# Shaping a minibinder against a CENP-V/GFA domain

A strand-borne phenylalanine, with leucine, proline and isoleucine nearby, marked the greasy part of this site on a CENP-V/GFA domain-containing protein from Pseudomonadota. A 66-residue helical minibinder laid its second helix across that patch and the neighboring loops. All structures here were computed, and each edit's effect was inferred from a model's assessment of the interface, not measured.

Target: MQYKGSCHCGKLTFIAQGELTEALSCNCSICQKKGSLLWFLPQSEVEITVEDDTQATYQFNKHVIEHHFCKVCGIHPYAMGVDPQGNTICAINVRCIDDLELESIKINHFDGRSV

Starting binder: GGLEELLKNDEEMMQMYIMGYYFYRQNKKKLLKKAKKKGKKKEMEKAIDEFLEMMEAFIERVKEQQ

Each design was compared with the parent sequence, meaning the best one found up to that point.

## The first helix and the start of the second

L7T changed a leucine in the binder's first helix that had no consistent target contact. Were the binder to take on this edit, the predicted result would be essentially no change in binding. The threonine only grazed the target's Val115, suggesting a peripheral position.

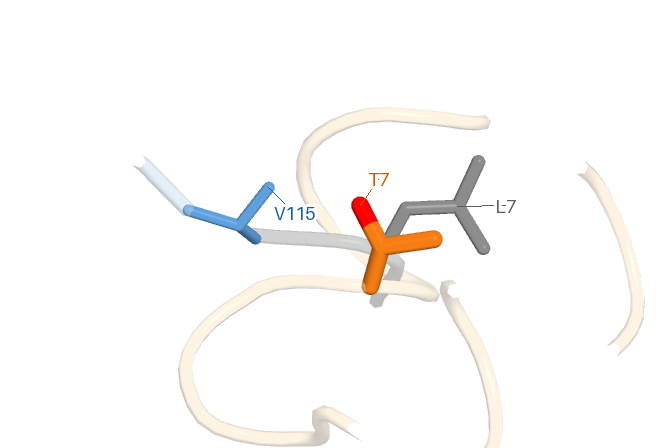
L7T near the target's Val115, with the old side chain gray, the new one orange and target residues blue. These views use one predicted model apiece and draw its polar contacts as dashes; the discussion ignores those that don't recur across predictions.

E12D+Y17R altered two residues of the second helix. Glu12 had hydrogen-bonded to the target's loop backbone from Lys62 to Ile65, and Tyr17 had rested on the target's Pro84. The variant was predicted to bind far worse. The shorter Asp12 lost those backbone bonds, bonding to the target's Asn61 instead, while Arg17 found no lasting partner. The binder's Phe51 also left Pro84. Either edit could have been responsible.

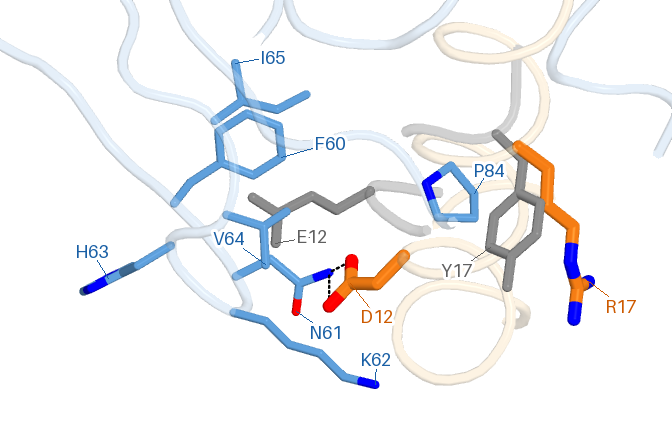
E12D+Y17R beside the target's Phe60 to Ile65 loop and Pro84.

E12A+M13N removed the same carboxylate and replaced a methionine that had brushed the target's Lys62. As modeled, the pair appeared to leave binding about the same. Ala12 touched only Lys62, and Asn13 made no consistent contact. Despite their appearance, Glu12's hydrogen bonds seemed to offer little net gain here, perhaps because stripping water from a charge is costly.

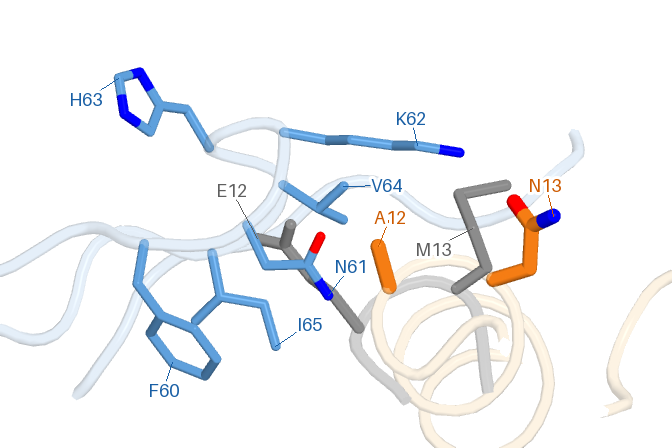
E12A+M13N against the target's Phe60 to Ile65 loop.

E12G deleted that loop-binding side chain entirely. Relative to the parent sequence, it was expected to bind about equally well. Gly12 merely skimmed the target's Asn61 and Val64, further evidence that the glutamate was dispensable in the starting binder.

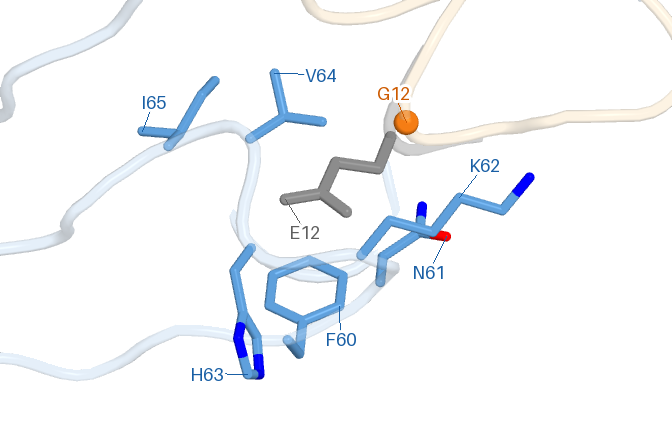
E12G against the target's Phe60 to Ile65 loop.

## The target's tail

V62L+Q66N modified the binder's far end, where Val62 had lain against the target's Val115 and Gln66 had hydrogen-bonded to its Ser114. In short, the prediction was likely no change. Leu62 additionally reached the target's Phe110, and Asn66 kept a bond to Ser114. These conservative swaps apparently preserved what mattered, and the starting binder remained the parent sequence.

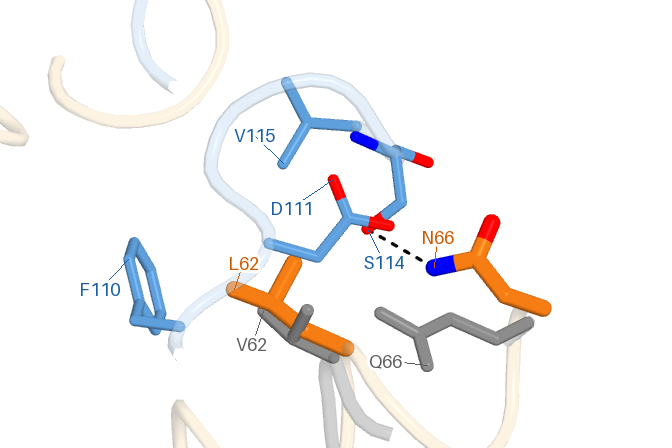
V62L+Q66N beside the target's Phe110, Asp111, Ser114 and Val115.

## The hydrophobic patch and the Asp83 turn

F23I replaced a ring in the middle of the binder's second helix that had nestled against the target's Phe40, Leu41, Pro42 and Ile89. Modeled binding after this edit was reduced. Ile23 met the same residues, so the contacts alone did not explain the drop. A smaller, branched side chain may have covered the patch less fully.

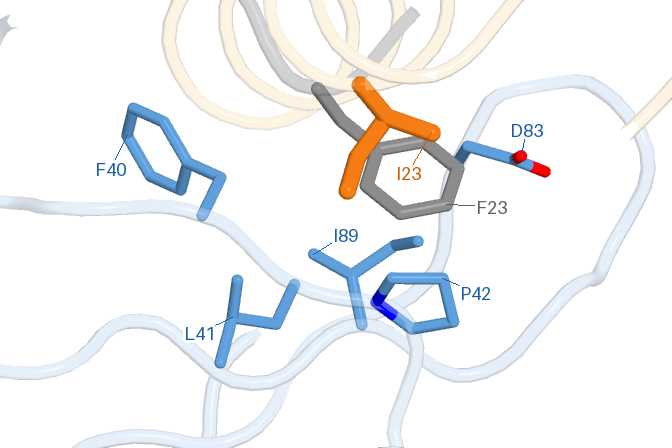
F23I among the target's Phe40, Leu41, Pro42, Asp83 and Ile89.

Y24E+K34E added two acids to the second helix. Tyr24 had hydrogen-bonded to the target's Asp83, Gln85 and Asn87, while Lys34 had only grazed its Ser44 and Glu45. Were the binder to adopt both, the computed result would be improved binding, and this became the parent sequence.

Glu24 lost the hydrogen bonds and sat against the like-charged Asp83, and Glu34 had no stable contact, so neither offered an obvious gain. However, the binder's Phe23 now also touched Asp83 and Asn87. Removing the bulky tyrosine may have let the helix settle differently, though the two edits were not separated.

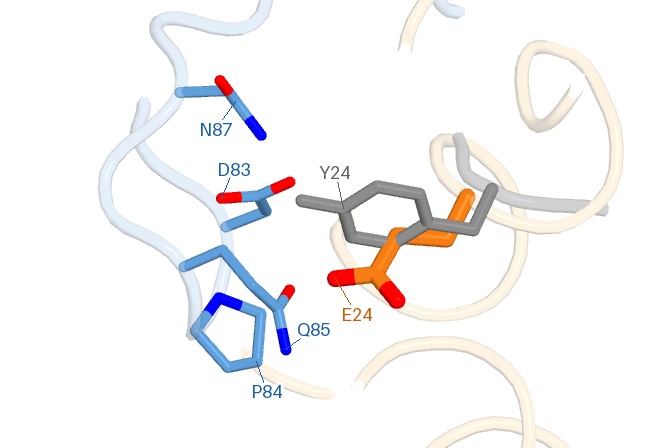
Y24E beside the target's Asp83, Pro84, Gln85 and Asn87.

G20A added a methyl group one helical turn earlier, where the binder's glycine had scarcely reached the target's Asp83, Pro84 and Ile89. This variant was predicted to bind far better and was carried forward. Ala20 packed against Asp83, and the binder's Met13 settled onto the target's Lys62 and Val64. The methyl probably filled a small gap, and alanine also favors a helix more than glycine does.

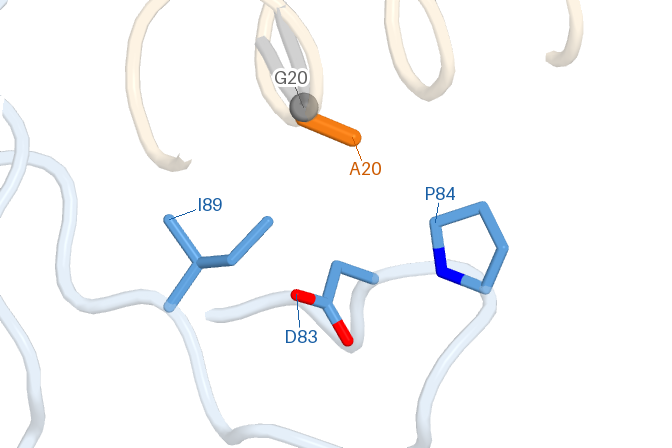
G20A facing the target's Asp83, Pro84 and Ile89.

K30R+F51Y changed a second-helix lysine lying on the target's Pro42 and Glu45, and a third-helix phenylalanine lying on its Pro84. In the model, the pair appeared to impair binding. Arg30 formed a salt bridge with Glu45 and a hydrogen bond to the target's Gln17 backbone but left Pro42, while Tyr51 stayed on Pro84. Exposed polar bonds may have repaid little, or the added hydroxyl may have fitted poorly.

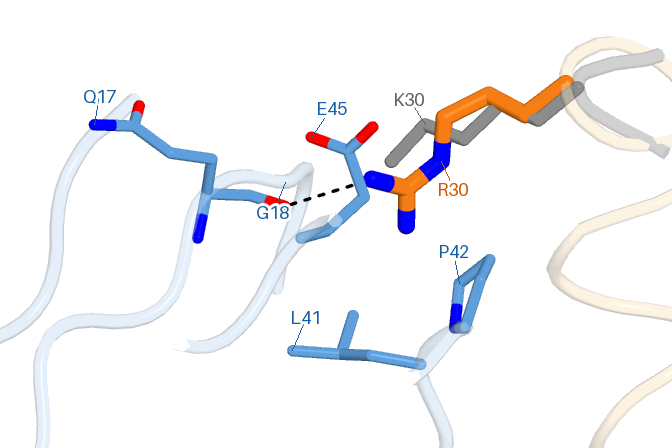
K30R near the target's Gln17, Pro42 and Glu45.

A47R enlarged a third-helix alanine that had touched the target's Gln85 and bonded to it through the binder's backbone. Relative to the parent sequence, it was expected to bind far worse. Arg47 still touched Gln85, but the bond vanished, and the binder's Phe23 and Glu24 lost their packing on the target's Asp83. The long side chain probably denied this turn its close approach.

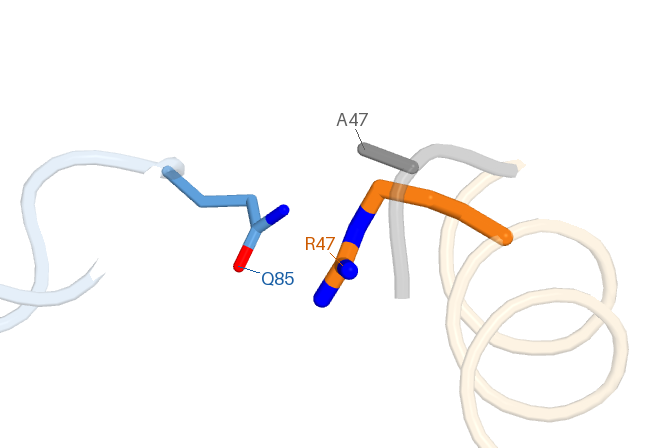
A47R next to the target's Gln85.

E24M neutralized the binder glutamate that had pressed against the target's Asp83. The forecast was likely worse binding. Met24 still touched Asp83, but the binder's Met16 left the target's Gly81 and Val82, and Ala47 lost its bond to Gln85. Relieving an apparent repulsion did not help, and the contacts did not show why glutamate was preferred.

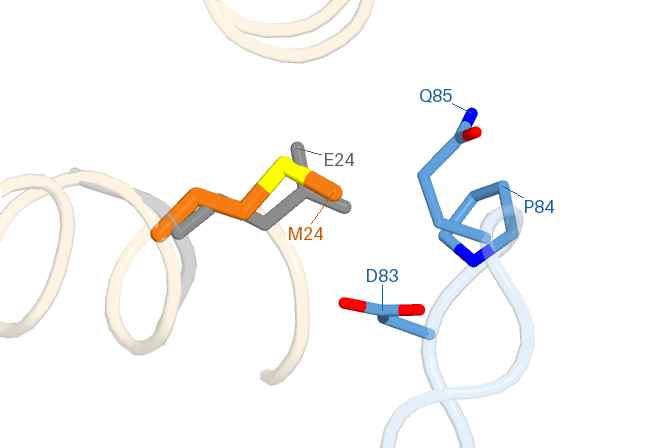
E24M beside the target's Asp83, Pro84 and Gln85.

F23K put a charge in place of the binder's ring, which by now spanned the target's Phe40, Leu41, Pro42, Asp83, Asn87 and Ile89. Computed binding after the edit was greatly reduced. Lys23 formed a salt bridge with Asp83 but lost Phe40 and Asn87, and the binder's Ala20 lost contact with Asp83. As with isoleucine, a narrower side chain seemed a poor substitute for the ring, with a charge on a greasy surface probably adding to the cost.

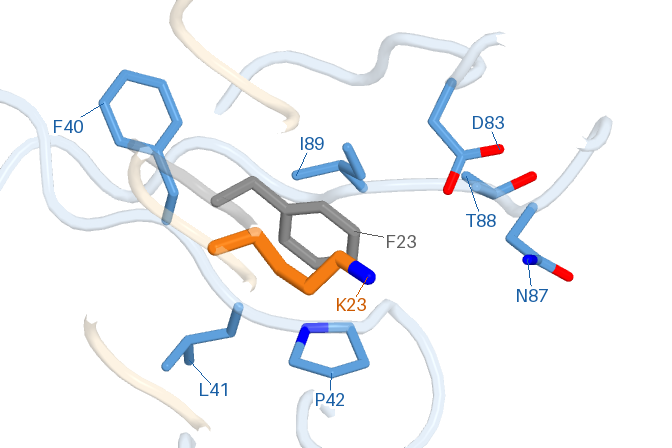
F23K among the target's Phe40, Leu41, Pro42, Asp83, Asn87 and Ile89.

## The loops and rim of the site

E12D+L31F shortened the binder's Glu12, still bonded to the target backbone from Lys62 to Ile65, and enlarged Leu31, which had rested on the target's Asn87. Were the binder to take on both, a large loss of binding would be expected. Asp12 kept backbone bonds only to Lys62 and His63, and Phe31 hardly reached Asn87. Both aspartate designs fared badly, hinting that a charge falling short was worse than none, but each carried a second edit.

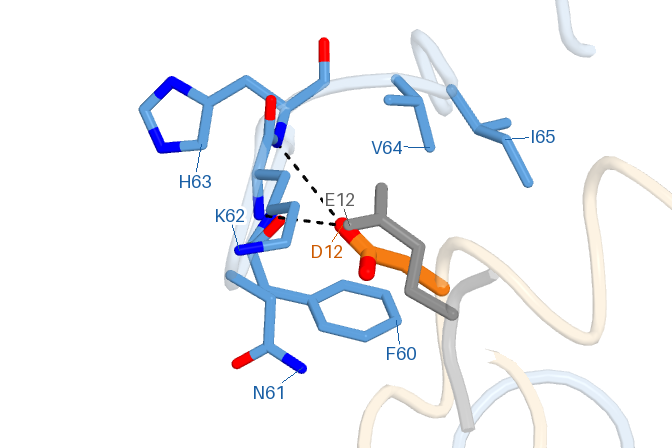
E12D against the target's Phe60 to Ile65 loop.

E12Q kept the length of that loop-binding glutamate but removed its charge. The variant was predicted to bind worse. Gln12 traded the backbone network for a bond to the target's Phe60 backbone. A carboxylate suits a cluster of backbone NH groups better than an amide does. Since alanine and glycine had been tolerated earlier, either a mismatched polar group cost more than an absent one, or the glutamate mattered more in this parent sequence.

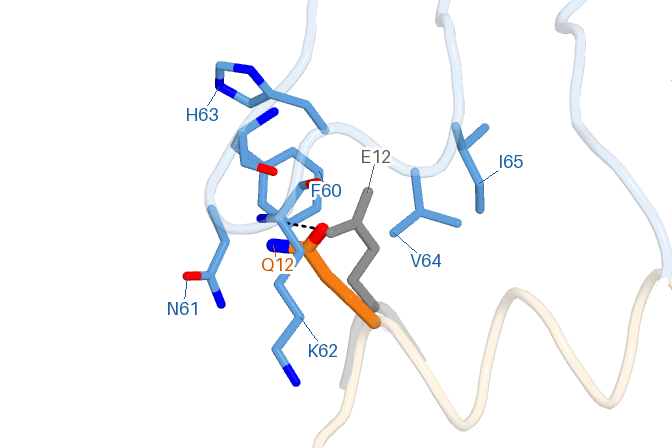
E12Q against the target's Phe60 to Ile65 loop.

M44H+Q66N replaced a third-helix methionine lying on the target's Gln85 and the terminal glutamine, which now bonded to the target's Ser114 and Asp111 backbone. The modeled pair appeared to weaken binding. His44 made no lasting contact, and Asn66 retained only Ser114. The earlier tolerance of Q66N cast suspicion on M44H, although the lost Asp111 bond could also have counted.

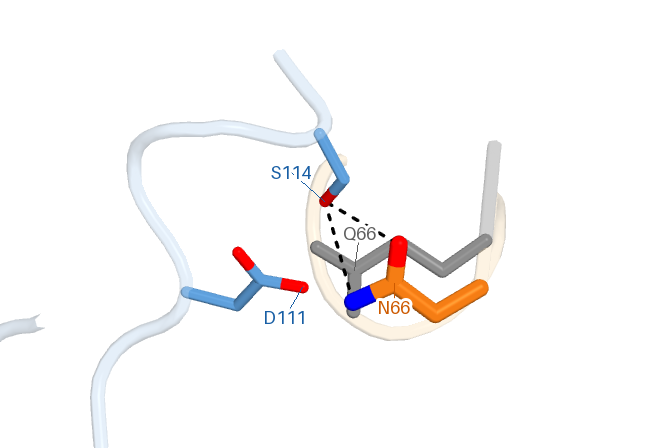
Q66N beside the target's Asp111 and Ser114.

Q15L+N27L made two second-helix positions hydrophobic. Gln15 had touched the target's Cys28 and Ile65, while Asn27 had touched its Pro42 and hydrogen-bonded to its Phe40 backbone. Relative to the parent sequence, predicted binding was worse. Leu15 additionally reached the target's Cys26 and Cys31, and Leu27 lay on Leu41 and Pro42 without the hydrogen bond. The extra packing may not have repaid that lost bond, though neither edit was tested alone.

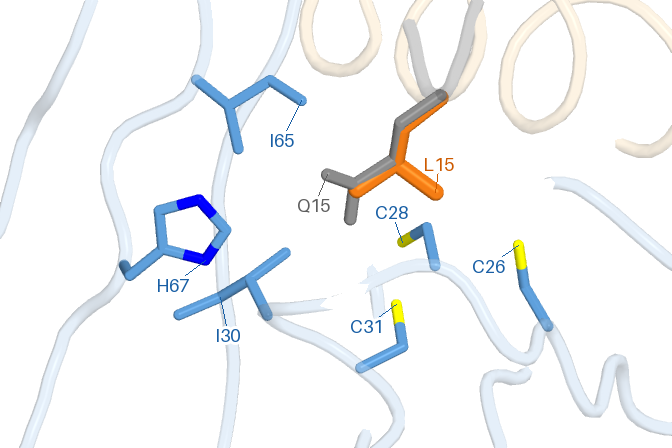
Q15L near the target's Cys26, Cys28, Cys31 and Ile65.

## What this target wanted

The best design carried G20A+Y24E+K34E. It was predicted to bind far better than the starting binder, with a confidently modeled interface.

Final binder: GGLEELLKNDEEMMQMYIMAYYFERQNKKKLLKEAKKKGKKKEMEKAIDEFLEMMEAFIERVKEQQ

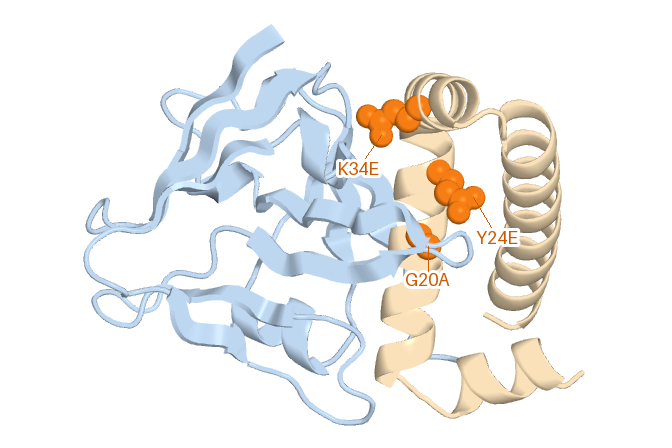
The final complex, with the target pale blue, the binder pale orange and the side chains that differ from the start as orange spheres.

The predictions favored a close fit around the target's Phe40 patch and its turn from Asp83 to Asn87. On the binder, that meant an aromatic ring at position 23, alanine rather than glycine at 20, and alanine rather than bulky arginine at 47. Glutamate was preferred to methionine at 24, despite the neighboring acid. It was also the safest choice at 12, although tiny residues were tolerated there in the starting binder. Paired edits argued more tentatively for keeping Asn27 and Met44, while positions 7 and 62 showed some freedom.

The predictions disfavored a charge on the hydrophobic patch, crowding at the target's Gln85, and near-substitutes for the binder's Glu12. Neither design that gained a salt bridge at an edited position improved, so snug packing was a better guide than charge pairing.